# Minibinder substitutions against a four helix bundle protein

The target was a four helix bundle protein from Bacteroidota.

Target sequence: MEEKVLFIEALRTRTRQIAIRCIRLVQDMPRTEEASVLKKQLVRSVSSCGANYRAACRARSRAEFYAKLSITIEEADETLFWLELIEESMICTNADLKTLQQEITEIIKVLSKARKTLSNN

Starting binder sequence: GKKKLQKKLKKKLKKLFKAMFGAGASASSSDFDPDDSNSLLGQFAIARDELKKVSTPEEFAEAVREVLQ

Predicted structure:
Amino acid sequence: MEEKVLFIEALRTRTRQIAIRCIRLVQDMPRTEEASVLKKQLVRSVSSCGANYRAACRARSRAEFYAKLSITIEEADETLFWLELIEESMICTNADLKTLQQEITEIIKVLSKARKTLSNN
Amino acid sequence: GKKKLQKKLKKKLKKLFKAMFGAGASASSSDFDPDDSNSLLGQFAIARDELKKVSTPEEFAEAVREVLQ
Repeated sequence: MEEKVLFIEALRTRTRQIAIRCIRLVQDMPRTEEASVLKKQLVRSVSSCGANYRAACRARSRAEFYAKLSITIEEADETLFWLELIEESMICTNADLKTLQQEITEIIKVLSKARKTLSNN
Repeated sequence: GKKKLQKKLKKKLKKLFKAMFGAGASASSSDFDPDDSNSLLGQFAIARDELKKVSTPEEFAEAVREVLQ
């Protein structure tokens, strides 16, 4: 139980930090129409991911926690989608693209496992 | 050929992208499940991977940039 609480709090930091790193990434992107689409969508999804995880940490019921966690996972999946398109379009060659993709993938994996554990509870 | 397949896949990607994110898009949250091959995002992911298989990295990058316009 204490280990699960520490794990949940650590993910709060990880989801916040990945949002900050994505916001920094978009500052280096060009001011073209296609880049503007990617910037807007990435910032929206990664910010929503962090906000919904924070809300999950404040959930008052198991059902509320499961619901907020599910939204968090959906927004994290969308964040990975945008990071992949940024890389594949070659609009941005920032080395942090790969590490951001790796970190958000790990976050999705961890959150999906936590949600599965709730279903088995 | 290769170029004909690329054109078809690019057209499909544009259609799916506009369905998900275009002006007036009415896509539901269930359309954003990348693991569901019947969802819009799942269909996009499949078409993207197919286009990547038949494209050089530069050709693929140009196609993605065009889809976003």

Every structure and binding outcome here was predicted from a modelled interface, and none was measured.

## Helix 3 and the surrounding contacts

The first candidate, F21Y/P34K/F60H/R65W, had a negative predicted effect. In the parent, binder F21 on helix 1 lay against target F81 and W82, and loop residue P34 grazed target D77. On helix 3, F60 leaned on target E88, while R65 hydrogen-bonded to the backbone of target S89. The candidate could not be placed reliably, so the cause remained open.

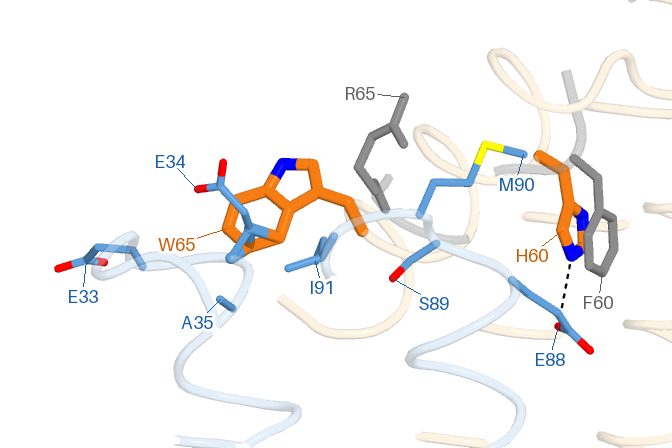
Binder R65W and F60H near target E34, E88, S89 and I91, with old side chains gray, new ones orange and target residues blue. Here and below, any dashes link polar atoms that lie close in one sampled model; the description keeps to bonds found in a majority of the models.

For R48A/P57T/A61I, the predicted effect was also negative. Alanine could not keep the salt bridge from R48, on binder helix 2, to target E84. On helix 3, P57 had brushed target M90, and A61 had sat against target S89 and M90. No dependable model emerged to distinguish lost charge from added bulk.

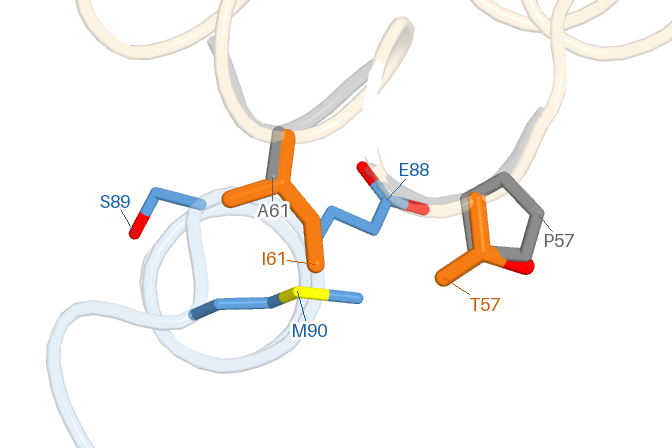
Binder A61I and P57T, overlaid on the parent's pose, near target E88, S89 and M90.

V64L gave a positive predicted effect and became the parent. Valine at this helix 3 position had reached only target S89, whereas leucine also met L85 and E88. One extra carbon probably let it fill space against the target helix.

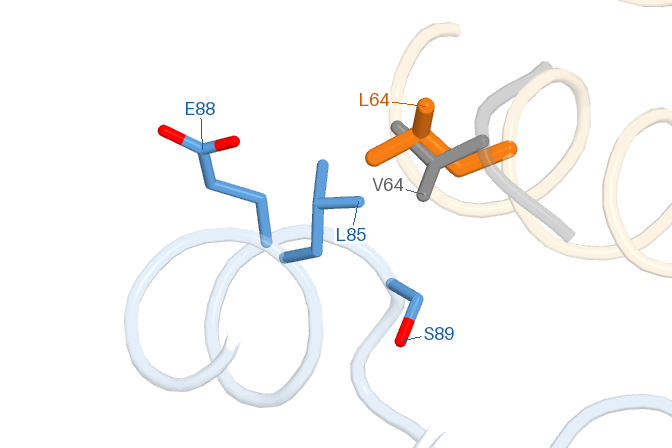
Binder V64L with target L85, E88 and S89.

A61I alone was strongly negative in the prediction. Its binding geometry was uncertain, but the spot alanine had occupied against target S89 and M90 probably lacked room for a larger, branched side chain.

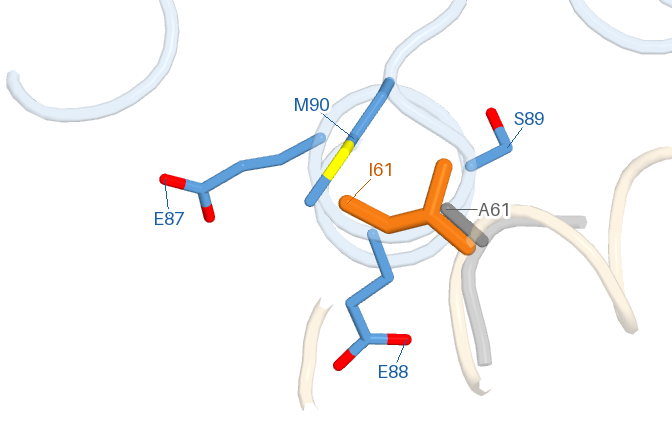
Binder A61I, superimposed on the parent's pose, beside target S89 and M90.

With F44V/A61E/L68V/Q69N came a large negative predicted effect. Binder F44 on helix 2 had contacted target F81, L68 on helix 3 had met target E34 and L38, and terminal Q69 had skimmed target E33 and E34. Shrinking two hydrophobic side chains while enlarging and charging position 61 plausibly spoiled the fit, though no reliable complex confirmed it.

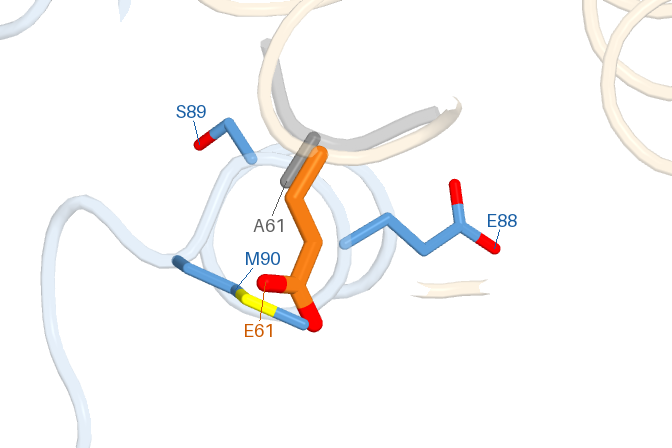
Binder A61E, overlaid on the parent's pose, near target S89 and M90.

The predicted effect of L64M was strongly negative. Leucine had fitted against target L85, E88 and S89, but methionine yielded no convincing placement. Since valine had also ranked below leucine, shape seemed to matter beyond hydrophobicity.

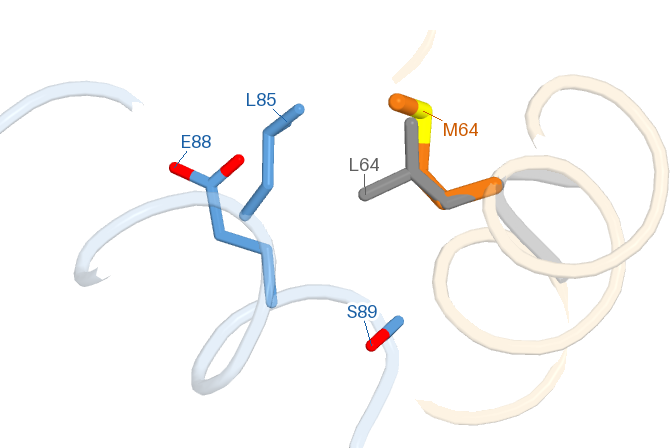
Binder L64M with target L85, E88 and S89.

P34H/A61E/L68R likewise had a large negative predicted effect. Besides altering the loop near target D77, it put charges where binder A61 had met target M90 and binder L68 had met target L38. Burying charge is costly, but without a trustworthy structure that explanation stayed tentative.

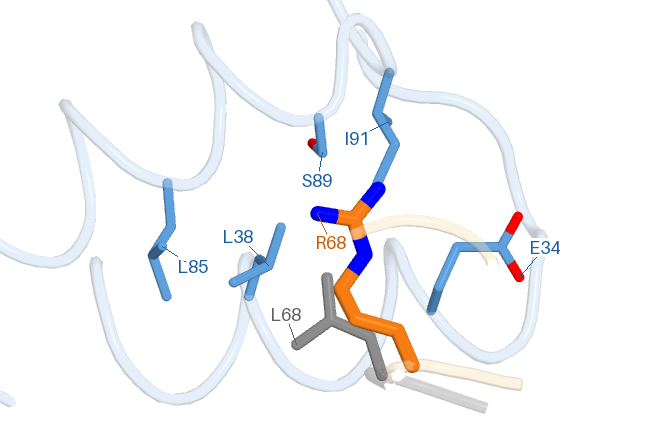
Binder L68R, set on the parent's pose, near target E34, L38 and L85.

For E58D/L68V/Q69G, the prediction was again strongly negative. Binder E58 on helix 3 had only grazed target M90, and Q69 was similarly peripheral. Shortening L68 beside target E34 and L38 was therefore the likeliest cause, although it was not isolated and the new contacts were unresolved.

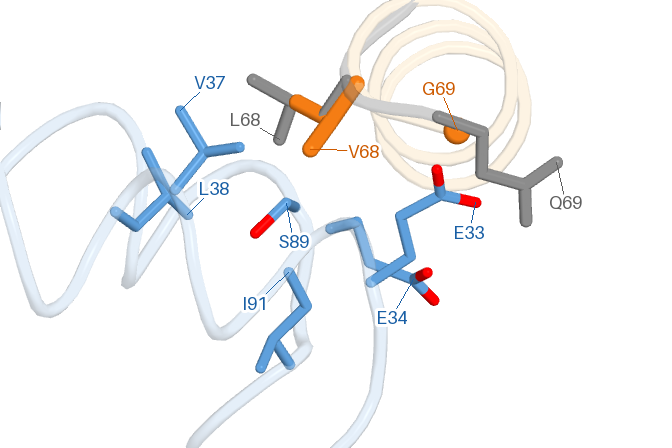
Binder L68V and Q69G, overlaid on the parent's pose, near target E33, E34 and L38.

## Helix 2 and the preceding loop

F32M/L41E/R48H/R65P produced a large negative predicted effect. Loop residue F32 had lacked a steady partner, but binder L41 had rested on target F81, and R48 had paired with target E84 and E88. The substitutions charged a hydrophobic contact, shortened a salt-bridging side chain and put proline into helix 3. Any of these might explain why no credible complex was found.

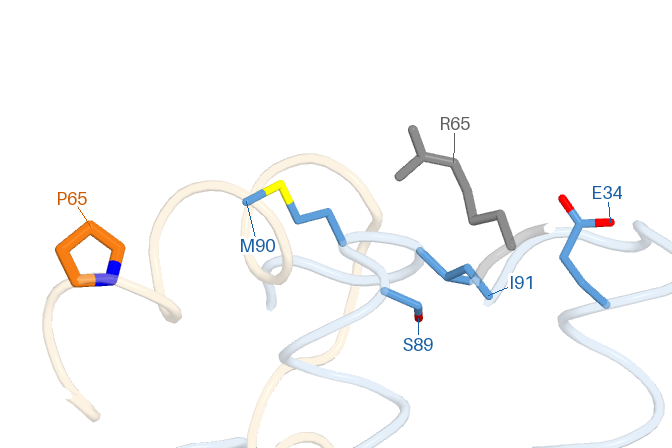
Binder R65P, superimposed on the parent's pose, near target S89 and I91.

F21L/L41F/A45R produced a large positive predicted effect and was carried forward. Binder A45 had made no lasting contact, whereas arginine formed salt bridges with target D77 and E84, hydrogen-bonded to the D77 backbone and lay along F81. Its long chain and charged tip seemed well suited to an aromatic ring flanked by acids.

Binder position 21 traded target W82 for Q41, and position 41 added target E78 to F81. Elsewhere, binder M20, S30 and F32 picked up target F81, S70 and I73, respectively. This candidate alone could not apportion the credit.

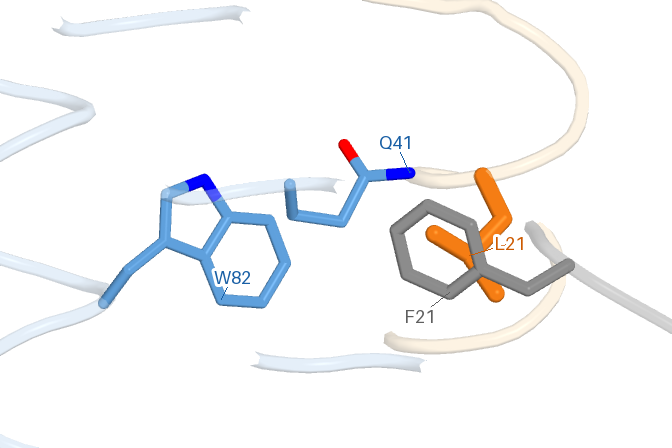
Binder F21L with target Q41 and W82.

The predicted effect of S28L/P34Y/R48Y was negative. Binder Y48 lay against target F81 and L85 and hydrogen-bonded to E88, which apparently did not repay the lost salt bridges to E84 and E88. In the loop, position 28 stayed marginal, while position 34 exchanged target I73, D77 and I108 for E74, another possible cost.

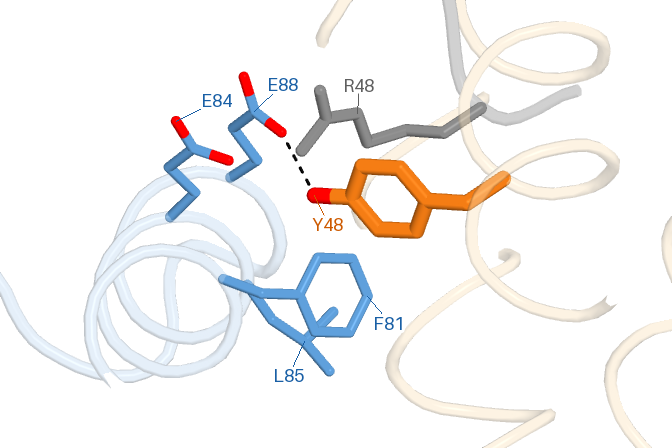
Binder R48Y with target F81, E84, L85 and E88.

S29D also came out negative in the prediction. The loop serine had lightly touched target S70, I71 and E74, and aspartate held no steady contact. Repulsion from E74 was conceivable, but such faint contacts explained little.

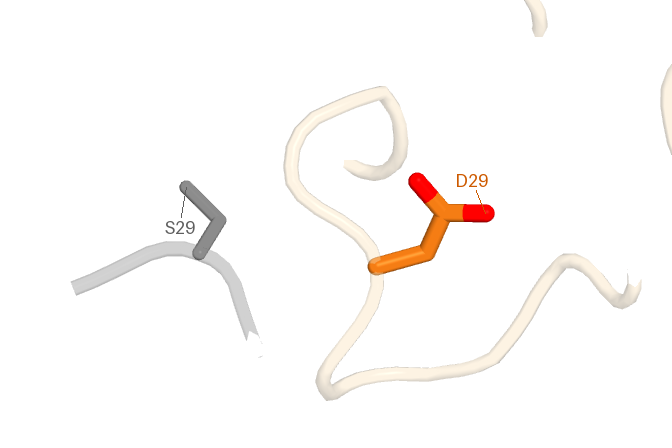
Binder S29D, with the parent overlaid on the new pose and no target residue close enough to draw.

## The end of helix 3

D33A/L64S/R65N/L68V had a strongly negative predicted effect. Binder position 64 lost target L85, position 65 lost target E34 and I91 despite keeping its hydrogen bond, and position 68 swapped target L38 for L85. Loop position 33 gave up a faint contact with target R115. The binder shifted, perhaps because three shorter side chains no longer supported helix 3.

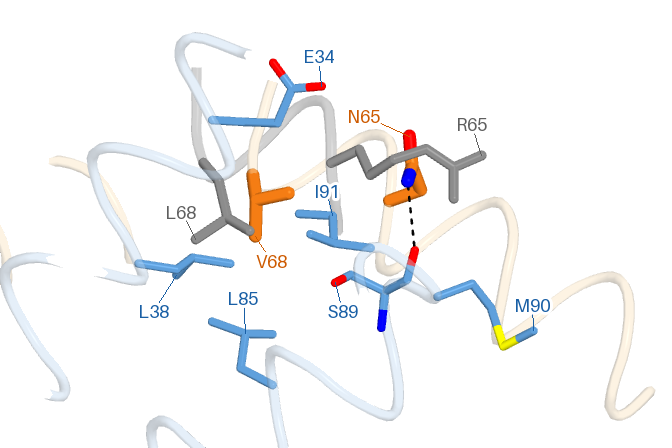
Binder L68V and R65N near target E34, L38, L85, S89 and I91.

On its own, R65I gave a negative predicted effect. Isoleucine still touched target E34 and I91 but could not donate a side-chain hydrogen bond to the S89 backbone, suggesting that this bond mattered. Binder S30 and F32 also lost contacts in the distant loop.

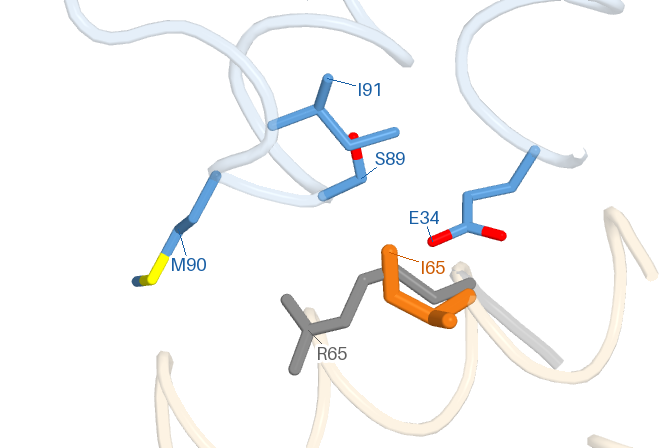
Binder R65I with target E34, S89 and I91.

## Around target D77, F81, E84 and E88

For A27S/R45A/R48M, the predicted effect was large and negative. Binder A45 made no stable contact, M48 only brushed target L85 and E88, and loop position 27 lost its slight touch on target I71 and E74. Removing both arginines' salt bridges was probably the main cost.

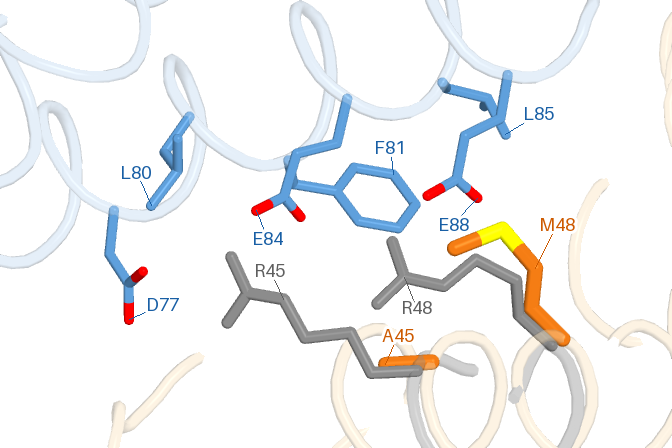
Binder R45A and R48M with target D77, F81, E84 and E88.

K52A/F60M/L64R/R65E was strongly negative in the prediction too. It removed the salt bridge between K52 on binder helix 2 and target E88, along with the F60 ring beside that glutamate. It also charged position 64 next to target L85 and reversed the charge at 65 near target E34. Each looked unfavorable, but the complex was too uncertain to interpret.

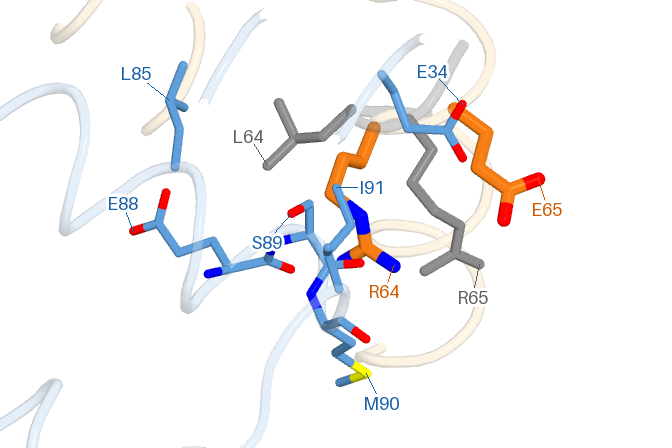
Binder L64R and R65E, set on the parent's pose, near target E34, L85, E88 and S89.

R45K had a negative predicted effect. Lysine stayed against target F81 but lost the salt bridges to D77 and E84 and the backbone hydrogen bond, and several binder loop contacts disappeared. Positive charge alone seemed insufficient, probably because arginine's broad guanidinium group can engage several acceptors at once.

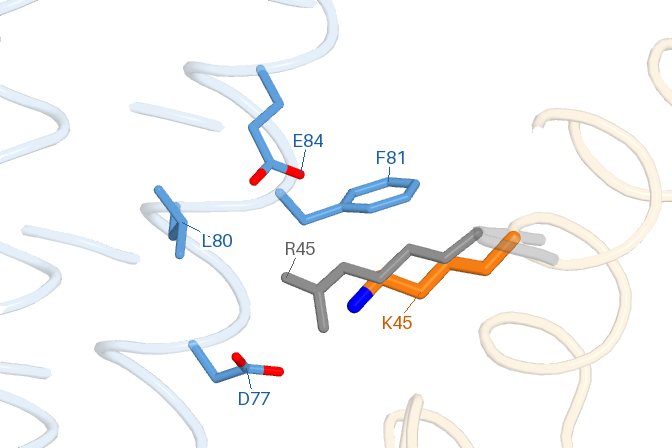
Binder R45K with target D77, F81 and E84.

L21F/P34L/F41L/Q69K had a positive predicted effect and became the parent. In a shifted pose, restored binder F21 met target V37, Q41 and W82, while restored L41 left target E78 and F81 for W82. Binder L34 now covered target D77, E78 and F81, and K69 settled against target E34.

The new packing apparently outweighed several lost contacts and the approach of binder D35 to the like-charged target D77, though no substitution was isolated. The two reversions also suggested that A45R had driven the earlier gain.

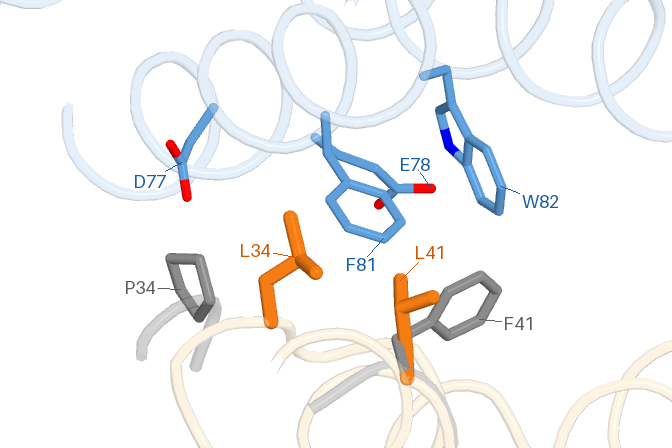
Binder P34L and F41L near target D77, E78, F81 and W82, with the parent overlaid on the new pose.

With D35E/R45M/P57I, the predicted effect was strongly negative. Binder E35 no longer crowded target D77, and I57 made fuller contact with target M90. However, M45 kept only target F81, losing the D77 salt bridge, and the binder shifted, drawing F21 off target V37 and Q41. Losing arginine was the likeliest cause, consistent with the other variants at 45.

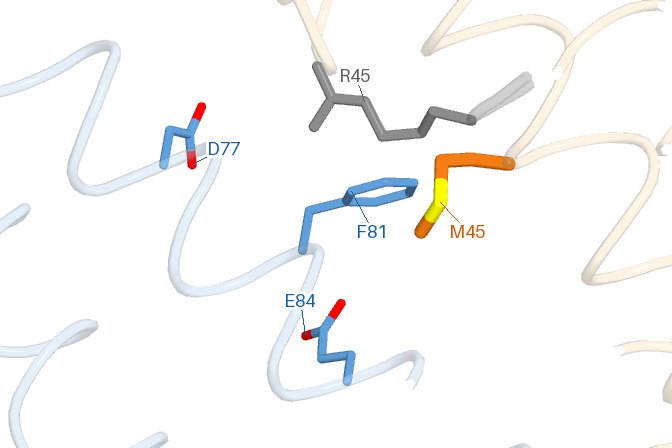
Binder R45M with target D77, F81 and E84.

## The whole interface

The best design carried P34L/A45R/V64L/Q69K relative to the start. Their combined predicted effect was strongly positive, and the interface was modelled with confidence.

Final binder sequence: GKKKLQKKLKKKLKKLFKAMFGAGASASSSDFDLDDSNSLLGQFRIARDELKKVSTPEEFAEALREVLK

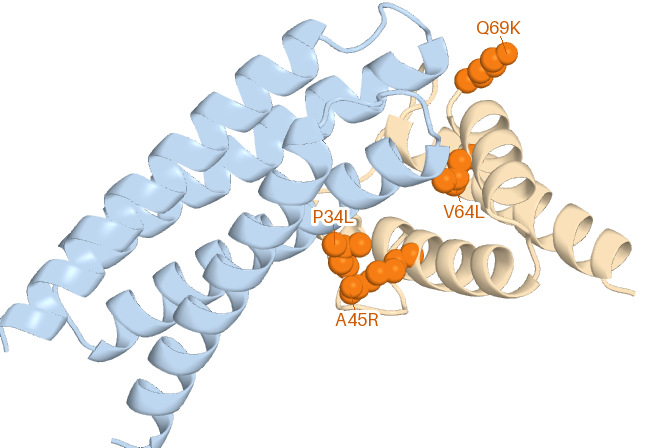
The final complex, with the target pale blue, the binder pale orange and side chains that differ from the start as orange spheres.

The predictions favored basic residues along binder helix 2 facing the target's acids: R45 at D77, R48 at E84 and E88, and K52 at E88. Beside them, the hydrophobic binder residues F17, F21, L34, L41 and F44 covered the target patch of V37, F81 and W82. On helix 3, the preferred pattern was a small alanine at 61, leucine at 64, a hydrogen-bonding arginine at 65 and, judging only from combined substitutions, leucine at 68.

The predictions argued against bulk at 61, shorter or charged side chains at 64 and 68, and aspartate at 29. They also disfavored replacing the interface arginines, and even conservative swaps such as lysine at 45 or methionine at 64 were best avoided.